User: The target is the ascorbate-specific PTS system EIIA component from Listeria.

Target sequence: MTSKKIIRIHSYLQKEDMQVLQEHFQMKLVTNRKQAIDKFSEIMNIISENTQITNLSKLELDLLDVLTKQPKKEHIELPEIEFKEQLIVTKKHVNTWQQAIRLGTEVLFQTGCIEKRYTEKIIQNLKAFGPYMVIAPGIVLAHASPKDGVLKDSMAVTVLEEGISFFDRYGEPVRLIFTLAFESKEARRLVEQLMKVVLNEEQVSRILSAKSHKDIYNYTKSAIYE

Starting nanobody, numbered sequentially along its chain: QVQLQESGGGLVQAGGSLRLSCTTSGRTFSIFLVSWFRQAPGEEREFVGAIYTRGGSTYYADSVKGRFTISRDNAKNTFYLQMNSLKTEDTAVYYCAAITPSDLFNFDDPYAYWGQGTQVTVSS

Folding the sequences together gives this model.
């Protein structure tokens, strides 16, 4: 079974018929993708040994996206979360990475999305476990356990004009922080879409160069939901 | 799913150098961050440093900055901790650990995969 056949069938069928067909083939596609995922390192090694790769990071991401992509587009129930223009924070400069974290969590706190202890747990986790929330160069997904004070599914976006180093000065300074307070399983599905956004240099650049909170909000919303 | 195994530990004199290895196997493509931790007897586990699998950016605890270097060998699915200018206080069991995107929100311990550890002993 190939993805090209699925695409061609999709163009000739009604949307409802495509949903039924995709559900029928979802188990088969998952099995094939599982096998390919299990062999991903072997596939990458073969490619590396037989070609000159000009952008290894992009190849890895694109191939992983193809291999792990699940057919949920026809029933994408985009979760409603608290994400509004007022949850955009911009700042020219901060002195510490803790201050950078607090910019986003403060706006979530002031709008009733989190309790204050959520902020402290994010900071504690970074100290205890290192920089695991830095998910791409210069980009942080700040989060903690929903049991640590999430009141509603929400997101804030912080953009710093002058980046701040998390932990040491050798890493790329962080300019973009997504503060996530996701309680529901449905909201956690947004992480997958958000990962696609943060790994897209053009989309990140558009967000970072935006001139207003409204533009940051609109670019981010469009990138995640469209 | 993902397995990690450390190697390269041992006894070394203060001021010396040692290189630890963390070999990964299984679904290694899903790893986005590999970190080193250490734990001395009777103490809490301490973060040492981390490397991003995409792009290769590294991060270090202040206690080891400038002395330790993390790198990877893309072809071997192996991550290294190069330890230079070792001090007696660097004596510990060293662990490598990994995070995958599916475990990003595992809040009790974000590192879903750990090695068994390797002993480093720095003598005066």
């Amino acid at each position: 079974m190939t993805s090209k056949k699925i695409i061609r069938i999709h163009s000739y069928l009604q949307k409802e018929d495509m949903q039924v067909l995709q559900e029928h083939f979802q188990m088969k596609l998952v099995t094939n993708r599982k096998q390919a995922i299990d062999k991903f390192s072997e596939i990458m090694n073969i490619i590396s040994e037989n070609t000159q790769i000009t952008n290894l990071s992009k190849l890895e991401l694109d191939l992983l996206d193809v291999l792990t992509k699940q057919p949920k587009k026809e029933h994408i129930e985009l979760p409603e979360i608290e994400f509004k223009e007022q949850l955009i924070v911009t700042k020219k400069h901060v002195n510490t990475w803790q201050q950078a974290i607090r910019l986003g969590t403060e706006v979530l706190f002031q709008t009733g999305c989190i309790e204050k202890r959520y902020t402290e747990k994010i900071i504690q986790n970074l100290k205890a476990f290192g920089p695991y929330m830095v998910i791409a160069p210069g980009i942080v997904l700040a989060h903690a356990s929903p049991k640590d004070g999430v009141l509603k599914d929400s997101m804030a976006v912080t953009v710093l004009e002058e980046g701040i180093s998390f932990f040491d000065r050798y890493g790329e300074p962080v300019r973009l922080i997504f503060t996530l307070a996701f309680e529901s399983k449905e909201a956690r599905r947004l992480v997958e879409q958000l990962m696609k956004v943060v790994l897209n240099e053009e989309q990140v650049s558009r967000i970072l160069s935006a001139k207003s909170h409204k533009d940051i909000y609109n670019y981010t919303k469009s990138a995640i939901y469209e | 799913q993902v397995q990690l195994q450390e190697s390269g530990g041992g006894l070394v004199q203060a001021g010396g150098s040692l290189r630890l290895s963390c070999t990964t196997s299984g679904r290694t493509f899903s790893i986005f961050l590999v970190s080193w931790f250490r734990q001395a007897p009777g103490e809490e586990r301490e973060f040492v440093g981390a490397i991003y699998t995409r792009g290769g950016s590294t991060y270090y605890a202040d206690s080891v900055k400038g002395r330790f270097t993390i790198s990877r060998d893309n072809a071997k699915n192996t991550f290294y901790l190069q330890m230079n200018s070792l001090k007696t206080e660097d004596t510990a069991v060293y662990y490598c650990a990994a995070i995958t995107p599916s475990d990003l929100f595992n809040f009790d311990d974000p590192y879903a995969y750990w090695g068994q550890g390797t002993q480093v002993t720095v003598s005066s």

Every structure and binding outcome here is computed, not measured.

Would the mutant with phenylalanine in place of the binder's Pro110 be preferred over the starting design?

Model: No, the start is predicted to bind better and remains the reference. In CDR3, Pro110 rests against target Phe129 and Tyr132. Phenylalanine keeps both and reaches target Asn125, but the loop may need proline's rigidity.

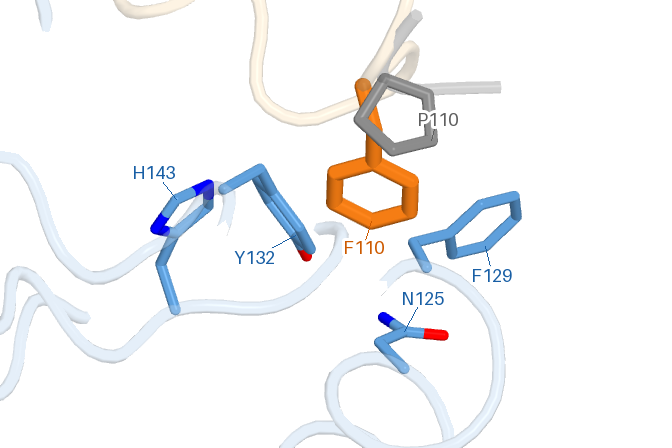
Phenylalanine (orange) in place of Pro110 (gray), with target Asn125, Phe129 and Tyr132 (blue). Throughout, dashed lines are the polar contacts of just the one model drawn; the text follows the consensus of the predictions, so the two can differ.

User: With tyrosine in place of Phe32 and leucine in place of Phe105, does the nanobody bind more tightly?

Model: Yes, more tightly in the prediction, making this the reference. In CDR1, Tyr32 still touches target Ile135 and adds a hydrogen bond to the backbone of target Tyr132, plausibly through its hydroxyl. In CDR3, Leu105 keeps target His143, Phe182 and Val191, trading Leu180 for Arg188. Either mutation could account for the gain.

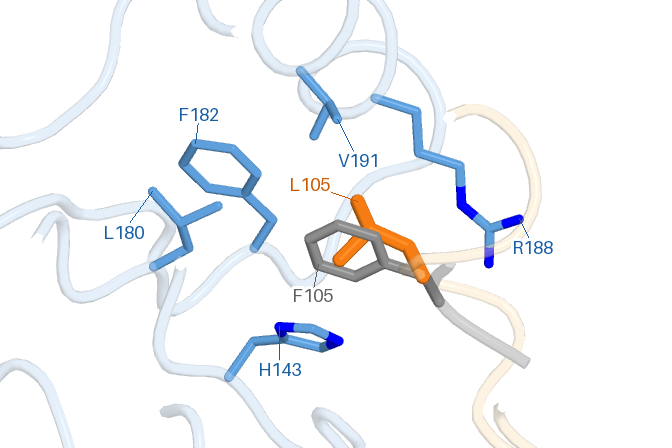
Leucine in place of Phe105, with target His143, Leu180, Phe182, Arg188 and Val191.

User: Is methionine in place of both Tyr32 and Tyr59 enhancing, neutral or detrimental for affinity?

Model: Detrimental, as modelled. Met32 loses the hydrogen bond and has no stable partner. In CDR2, Met59 keeps target Pro131 but loses Phe167. Either loss could matter.

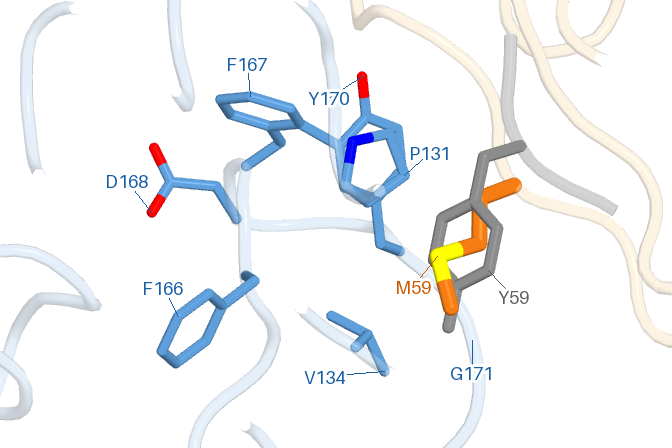
Methionine in place of Tyr59, with target Pro131 and Phe167.

User: Would isoleucine in place of Leu33 with phenylalanine in place of Tyr59 be preferred?

Model: No, the reference is expected to bind better. Leu33 in CDR1 lies against target Tyr132, whereas isoleucine only grazes Pro131, and binder Tyr32 loses its hydrogen bond. Phe59 retains tyrosine's partners and adds target Asp168, so position 33 is the likelier cause.

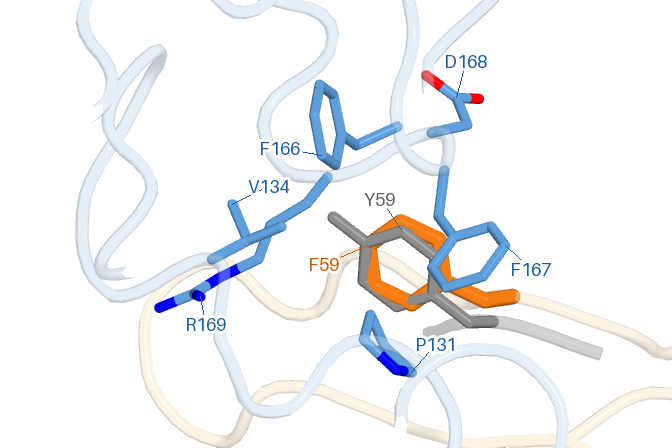
Phenylalanine in place of Tyr59, with target Pro131, Phe167 and Asp168.

User: Does lysine in place of Tyr52 with methionine in place of Tyr59 give tighter binding?

Model: Yes, predicted binding is tighter, and both mutations join the reference. In CDR2, Lys52 gives up tyrosine's hydrogen bonds to the target backbone at Pro131 and Val134 and lies against target Tyr170. Met59 holds target Pro131 and Phe167. The binder shifts, bringing its Tyr32, Leu33 and Ser57 against target Tyr132, Pro131 and Tyr170, respectively. That packing may outweigh the lost bonds.

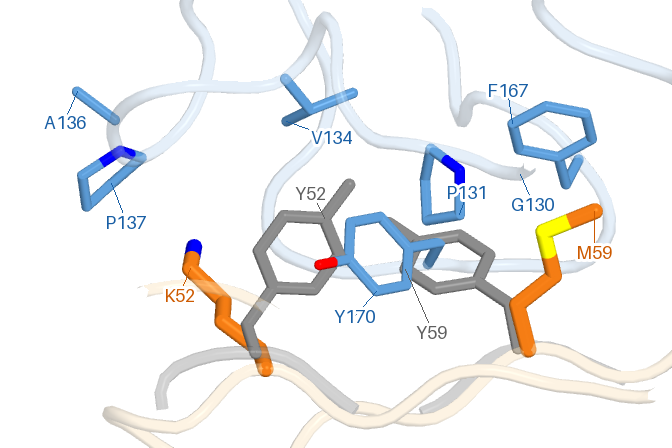
Lysine in place of Tyr52 and methionine in place of Tyr59, with target Pro131, Val134, Phe167 and Tyr170.

User: Classify threonine in place of Ser35: enhancing, neutral or detrimental?

Model: About neutral for computed affinity, so serine stays. Both residues only brush target Phe129 from CDR1, and the extra methyl apparently adds little.

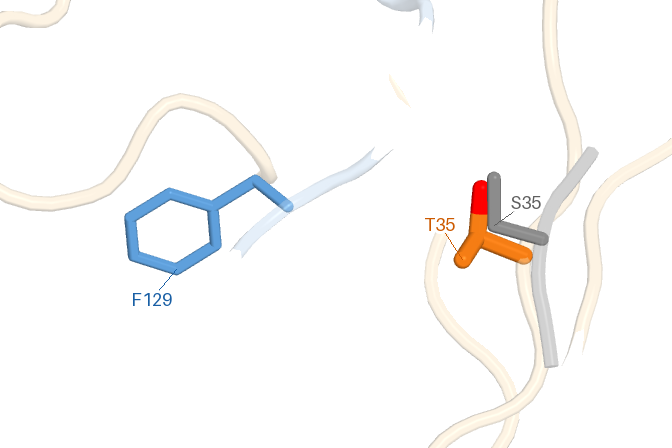
Threonine in place of Ser35, with target Phe129.

User: Would isoleucine in place of Met59 with asparagine in place of Phe107 be preferred?

Model: No, the reference is predicted to bind far better. Ile59 keeps methionine's partners and adds target Tyr170. In CDR3, Phe107 covers target His143 through Pro146 and Arg188, while the small, polar asparagine makes no lasting contact. Losing the ring is the likelier cause.

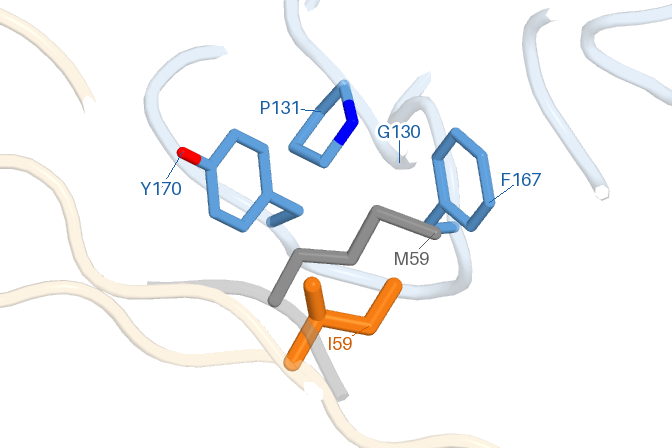
Isoleucine in place of Met59, with target Pro131, Phe167 and Tyr170.

User: With tyrosine in place of Phe29 and valine in place of Leu33, does the mutant bind more tightly?

Model: No, far less tightly in the model. Phe29 in CDR1 touches target Phe40; tyrosine adds Ser41, Met44, Glu60 and a backbone hydrogen bond with Asn45. However, the shorter Val33 loses target Pro131 and only skims Tyr132, and the binder shifts. The added contacts may not compensate for that loosening.

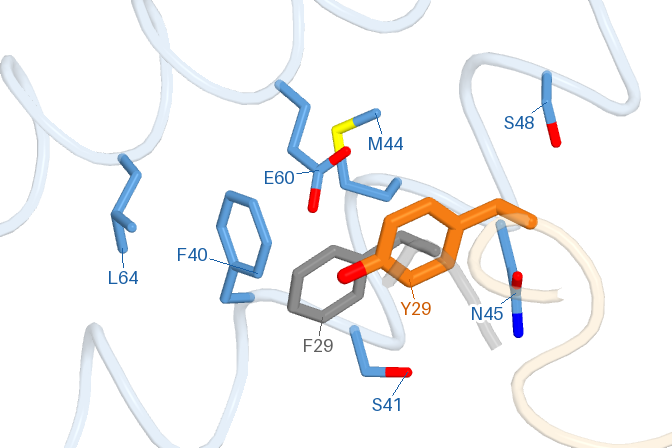
Tyrosine in place of Phe29, with target Phe40, Met44, Asn45 and Glu60.

User: How would you classify arginine in place of both Ser57 and Tyr111?

Model: Strongly detrimental to predicted affinity, with a different binding pose. Tyr111 in CDR3 rests on target Phe129 and hydrogen-bonds to its backbone; arginine does neither. In CDR2, position 57 trades target Tyr170 for Pro137. Long, charged side chains may suit this largely nonpolar surface poorly.

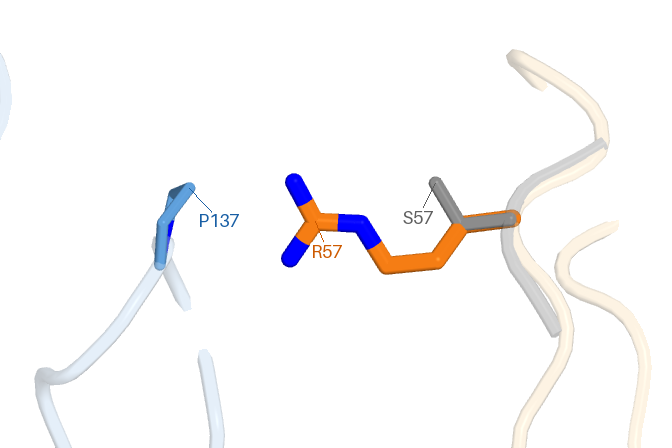
Arginine in place of Ser57, with target Pro137 and the old binder overlaid on the new pose.

User: Would lysine in place of Leu33 be preferred?

Model: No, the reference is expected to bind far better. The mutant has no reliable pose, so its contacts are unknown. Leucine nestles against target Pro131 and Tyr132, where burying a charge is probably costly.

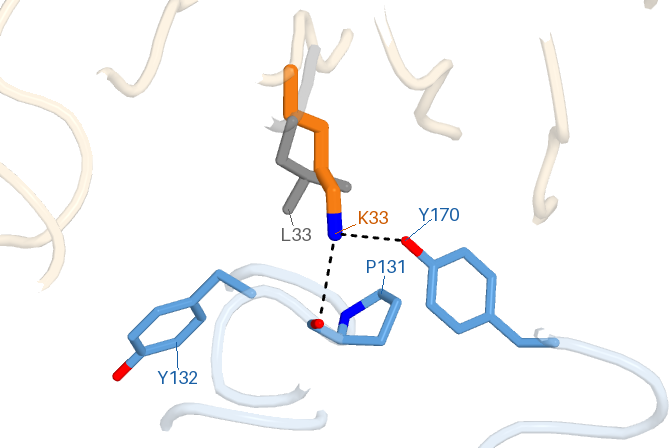
Lysine in place of Leu33, with target Pro131, Tyr132 and Tyr170.

User: Does valine in place of Leu33, on its own, tighten binding?

Model: No, modelled binding is far weaker. Valine is nonpolar but seems too short to reach target Pro131 and Tyr132. The binder shifts, and its Leu104 loses a backbone hydrogen bond to target His143. Valine alone could therefore explain the earlier result when paired with Tyr29.

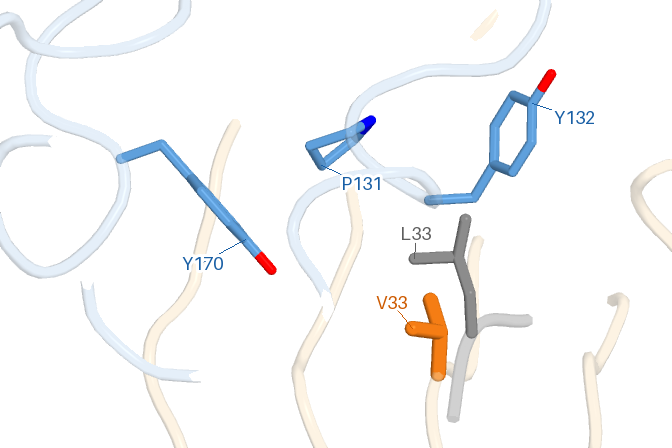
Valine in place of Leu33, with target Pro131, Tyr132 and Tyr170.

User: Is tyrosine in place of both Phe29 and Leu104 enhancing, neutral or detrimental?

Model: Detrimental, by prediction. Tyr29 again broadens its contacts. In CDR3, Tyr104 keeps target Ile135 and His143, adds Tyr132 and Met133, and hydrogen-bonds to the backbone of Leu141. Yet binder Tyr32, Leu105 and Phe107 all lose some packing, so the added bulk may unsettle the fit elsewhere.

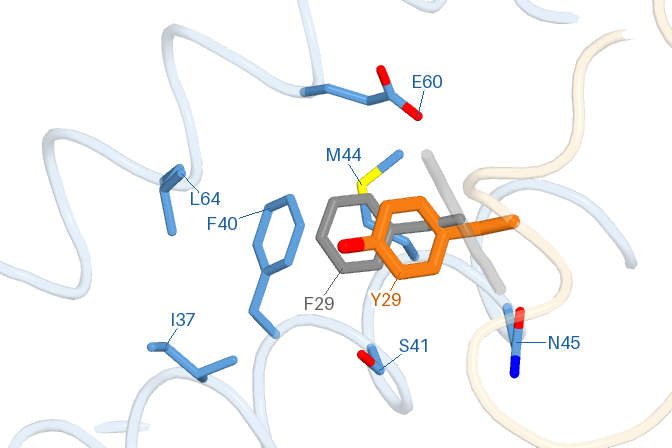
Tyrosine in place of Phe29, with target Phe40, Ser41, Met44 and Asn45.

User: Would phenylalanine in place of Tyr32 with tyrosine in place of Met59 be preferred?

Model: No, the reference binds far better in the model. Phe32 keeps target Ile135 but loses both packing and hydrogen bonding with target Tyr132, and the pose moves. Tyr59 has methionine's partners, which points toward the missing hydroxyl at 32 without isolating it.

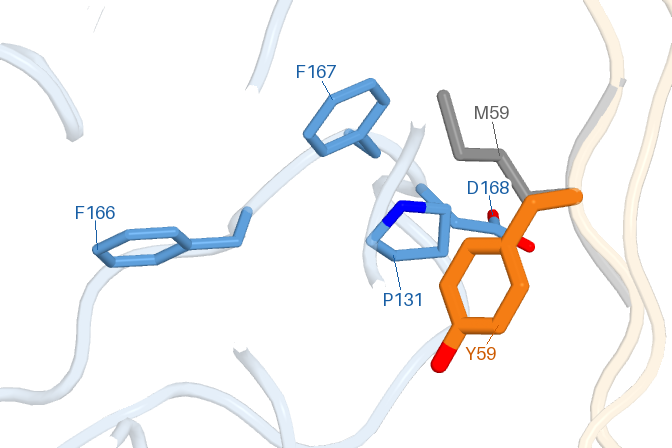
Tyrosine in place of Met59, with target Pro131 and Phe167 and the old binder overlaid on the new pose.

User: With asparagine in place of Phe29 and arginine in place of Ser57, is binding tighter?

Model: No, it is predicted to be far weaker. Asn29 lets go of target Phe40, and Arg57 trades target Tyr170 for Gly171. The shifted binder gains hydrogen bonds elsewhere, but these apparently cannot replace packing against aromatic rings.

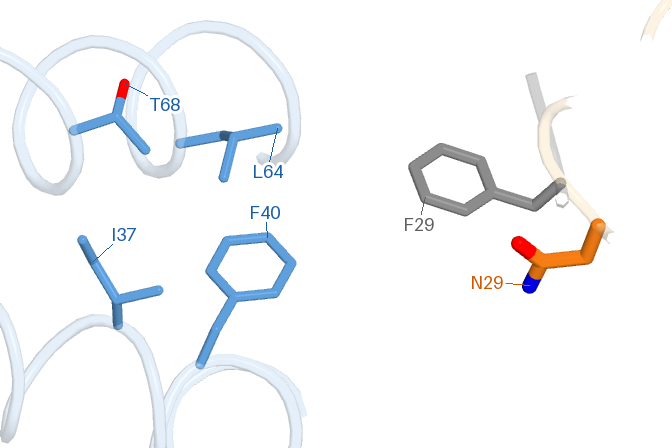
Asparagine in place of Phe29, with target Ile37, Phe40 and Leu64.

User: How would you classify isoleucine in place of Lys52?

Model: Strongly detrimental to computed affinity. Isoleucine meets target Phe167 instead of Tyr170. The pose shifts, separating binder Tyr32, Ser57 and Met59 from their packing on target Tyr132, Tyr170 and Phe167. The branched side chain may compete with its neighbor Met59.

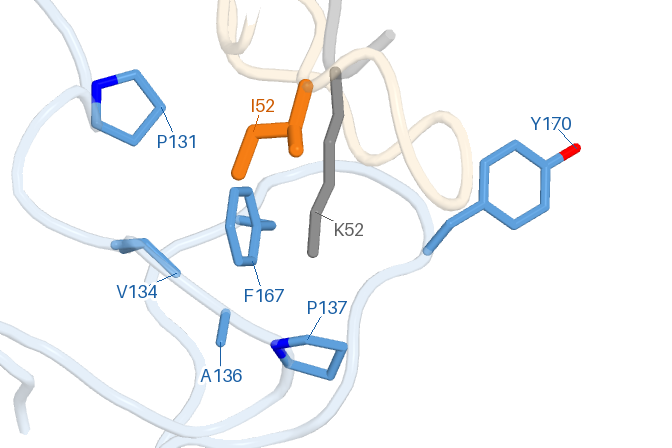
Isoleucine in place of Lys52, with target Phe167 and Tyr170.

User: Would valine in place of Phe29 with asparagine in place of Tyr111 be preferred?

Model: No, the reference is expected to bind far better. Val29 leaves target Phe40 and only grazes Ser41, while Asn111 loses target Phe129. The binder shifts and its Tyr32 loses its hydrogen bond. Either missing ring may serve as an anchor.

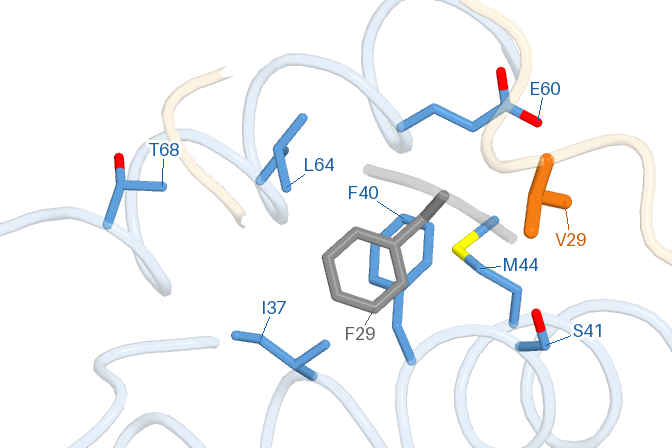
Valine in place of Phe29, with target Phe40 and Ser41.

User: With glycine in place of Thr100, does the mutant bind more tightly?

Model: Yes, more tightly as predicted, and it becomes the reference. Neither residue at this CDR3 position holds onto the target. Binder Phe47 gains target Pro131 and binder Leu105 trades target Arg188 for Phe182, while target His143 loses its hydrogen bond with binder Leu104 and its packing with Phe107. These exchanges do not clearly explain the gain; glycine may let the loop settle more comfortably.

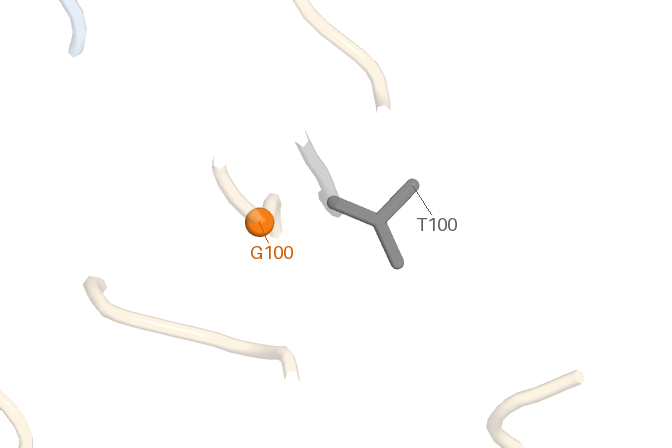
Glycine in place of Thr100, with no target residue near enough to draw.

User: Which design is best overall, and what does this target want?

Model: The best carries Tyr32, Lys52, Met59, Gly100 and Leu105, and is predicted to bind far better than the start, with a confidently modelled interface.

Its sequence: QVQLQESGGGLVQAGGSLRLSCTTSGRTFSIYLVSWFRQAPGEEREFVGAIKTRGGSTMYADSVKGRFTISRDNAKNTFYLQMNSLKTEDTAVYYCAAIGPSDLLNFDDPYAYWGQGTQVTVSS

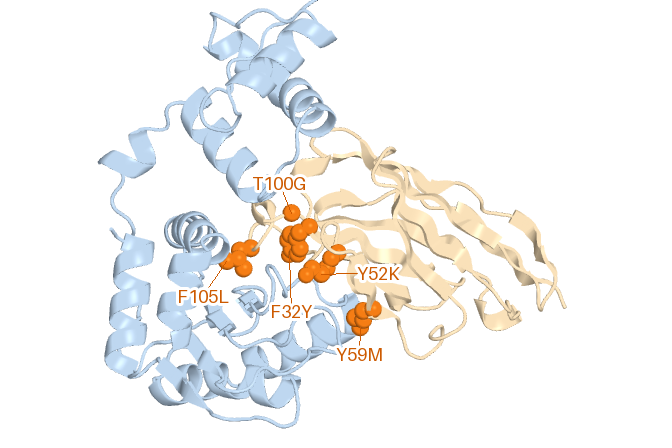
The final complex, with the target pale blue, the binder pale orange and the mutated side chains as orange spheres.

The predictions favor close, largely nonpolar packing around target Phe129, Pro131 and Tyr132. Leucine at binder position 33 has the clearest support. Around it, they favor proline at 110 and tyrosines at 32 and 111 that both pack and hydrogen-bond to the target backbone, though the tyrosine evidence comes from paired mutations. Framework Phe37 and Phe47 complete this patch.

Beside target Phe167 and Tyr170, the favored combination is long, flexible Lys52 and Met59 with a small Ser57. In CDR3, it is glycine at 100 and leucines at 104 and 105, the latter against target Leu180, Phe182 and Val191. Binder Phe29 and Phe107 seem worth keeping, although neither is changed alone and Phe107 has no stable contact in the final model.

The predictions argue against charge or shortening at 33, isoleucine at 52, and swapping interface rings for small polar or charged residues. Extra contacts at one position are a poor guide when packing elsewhere loosens.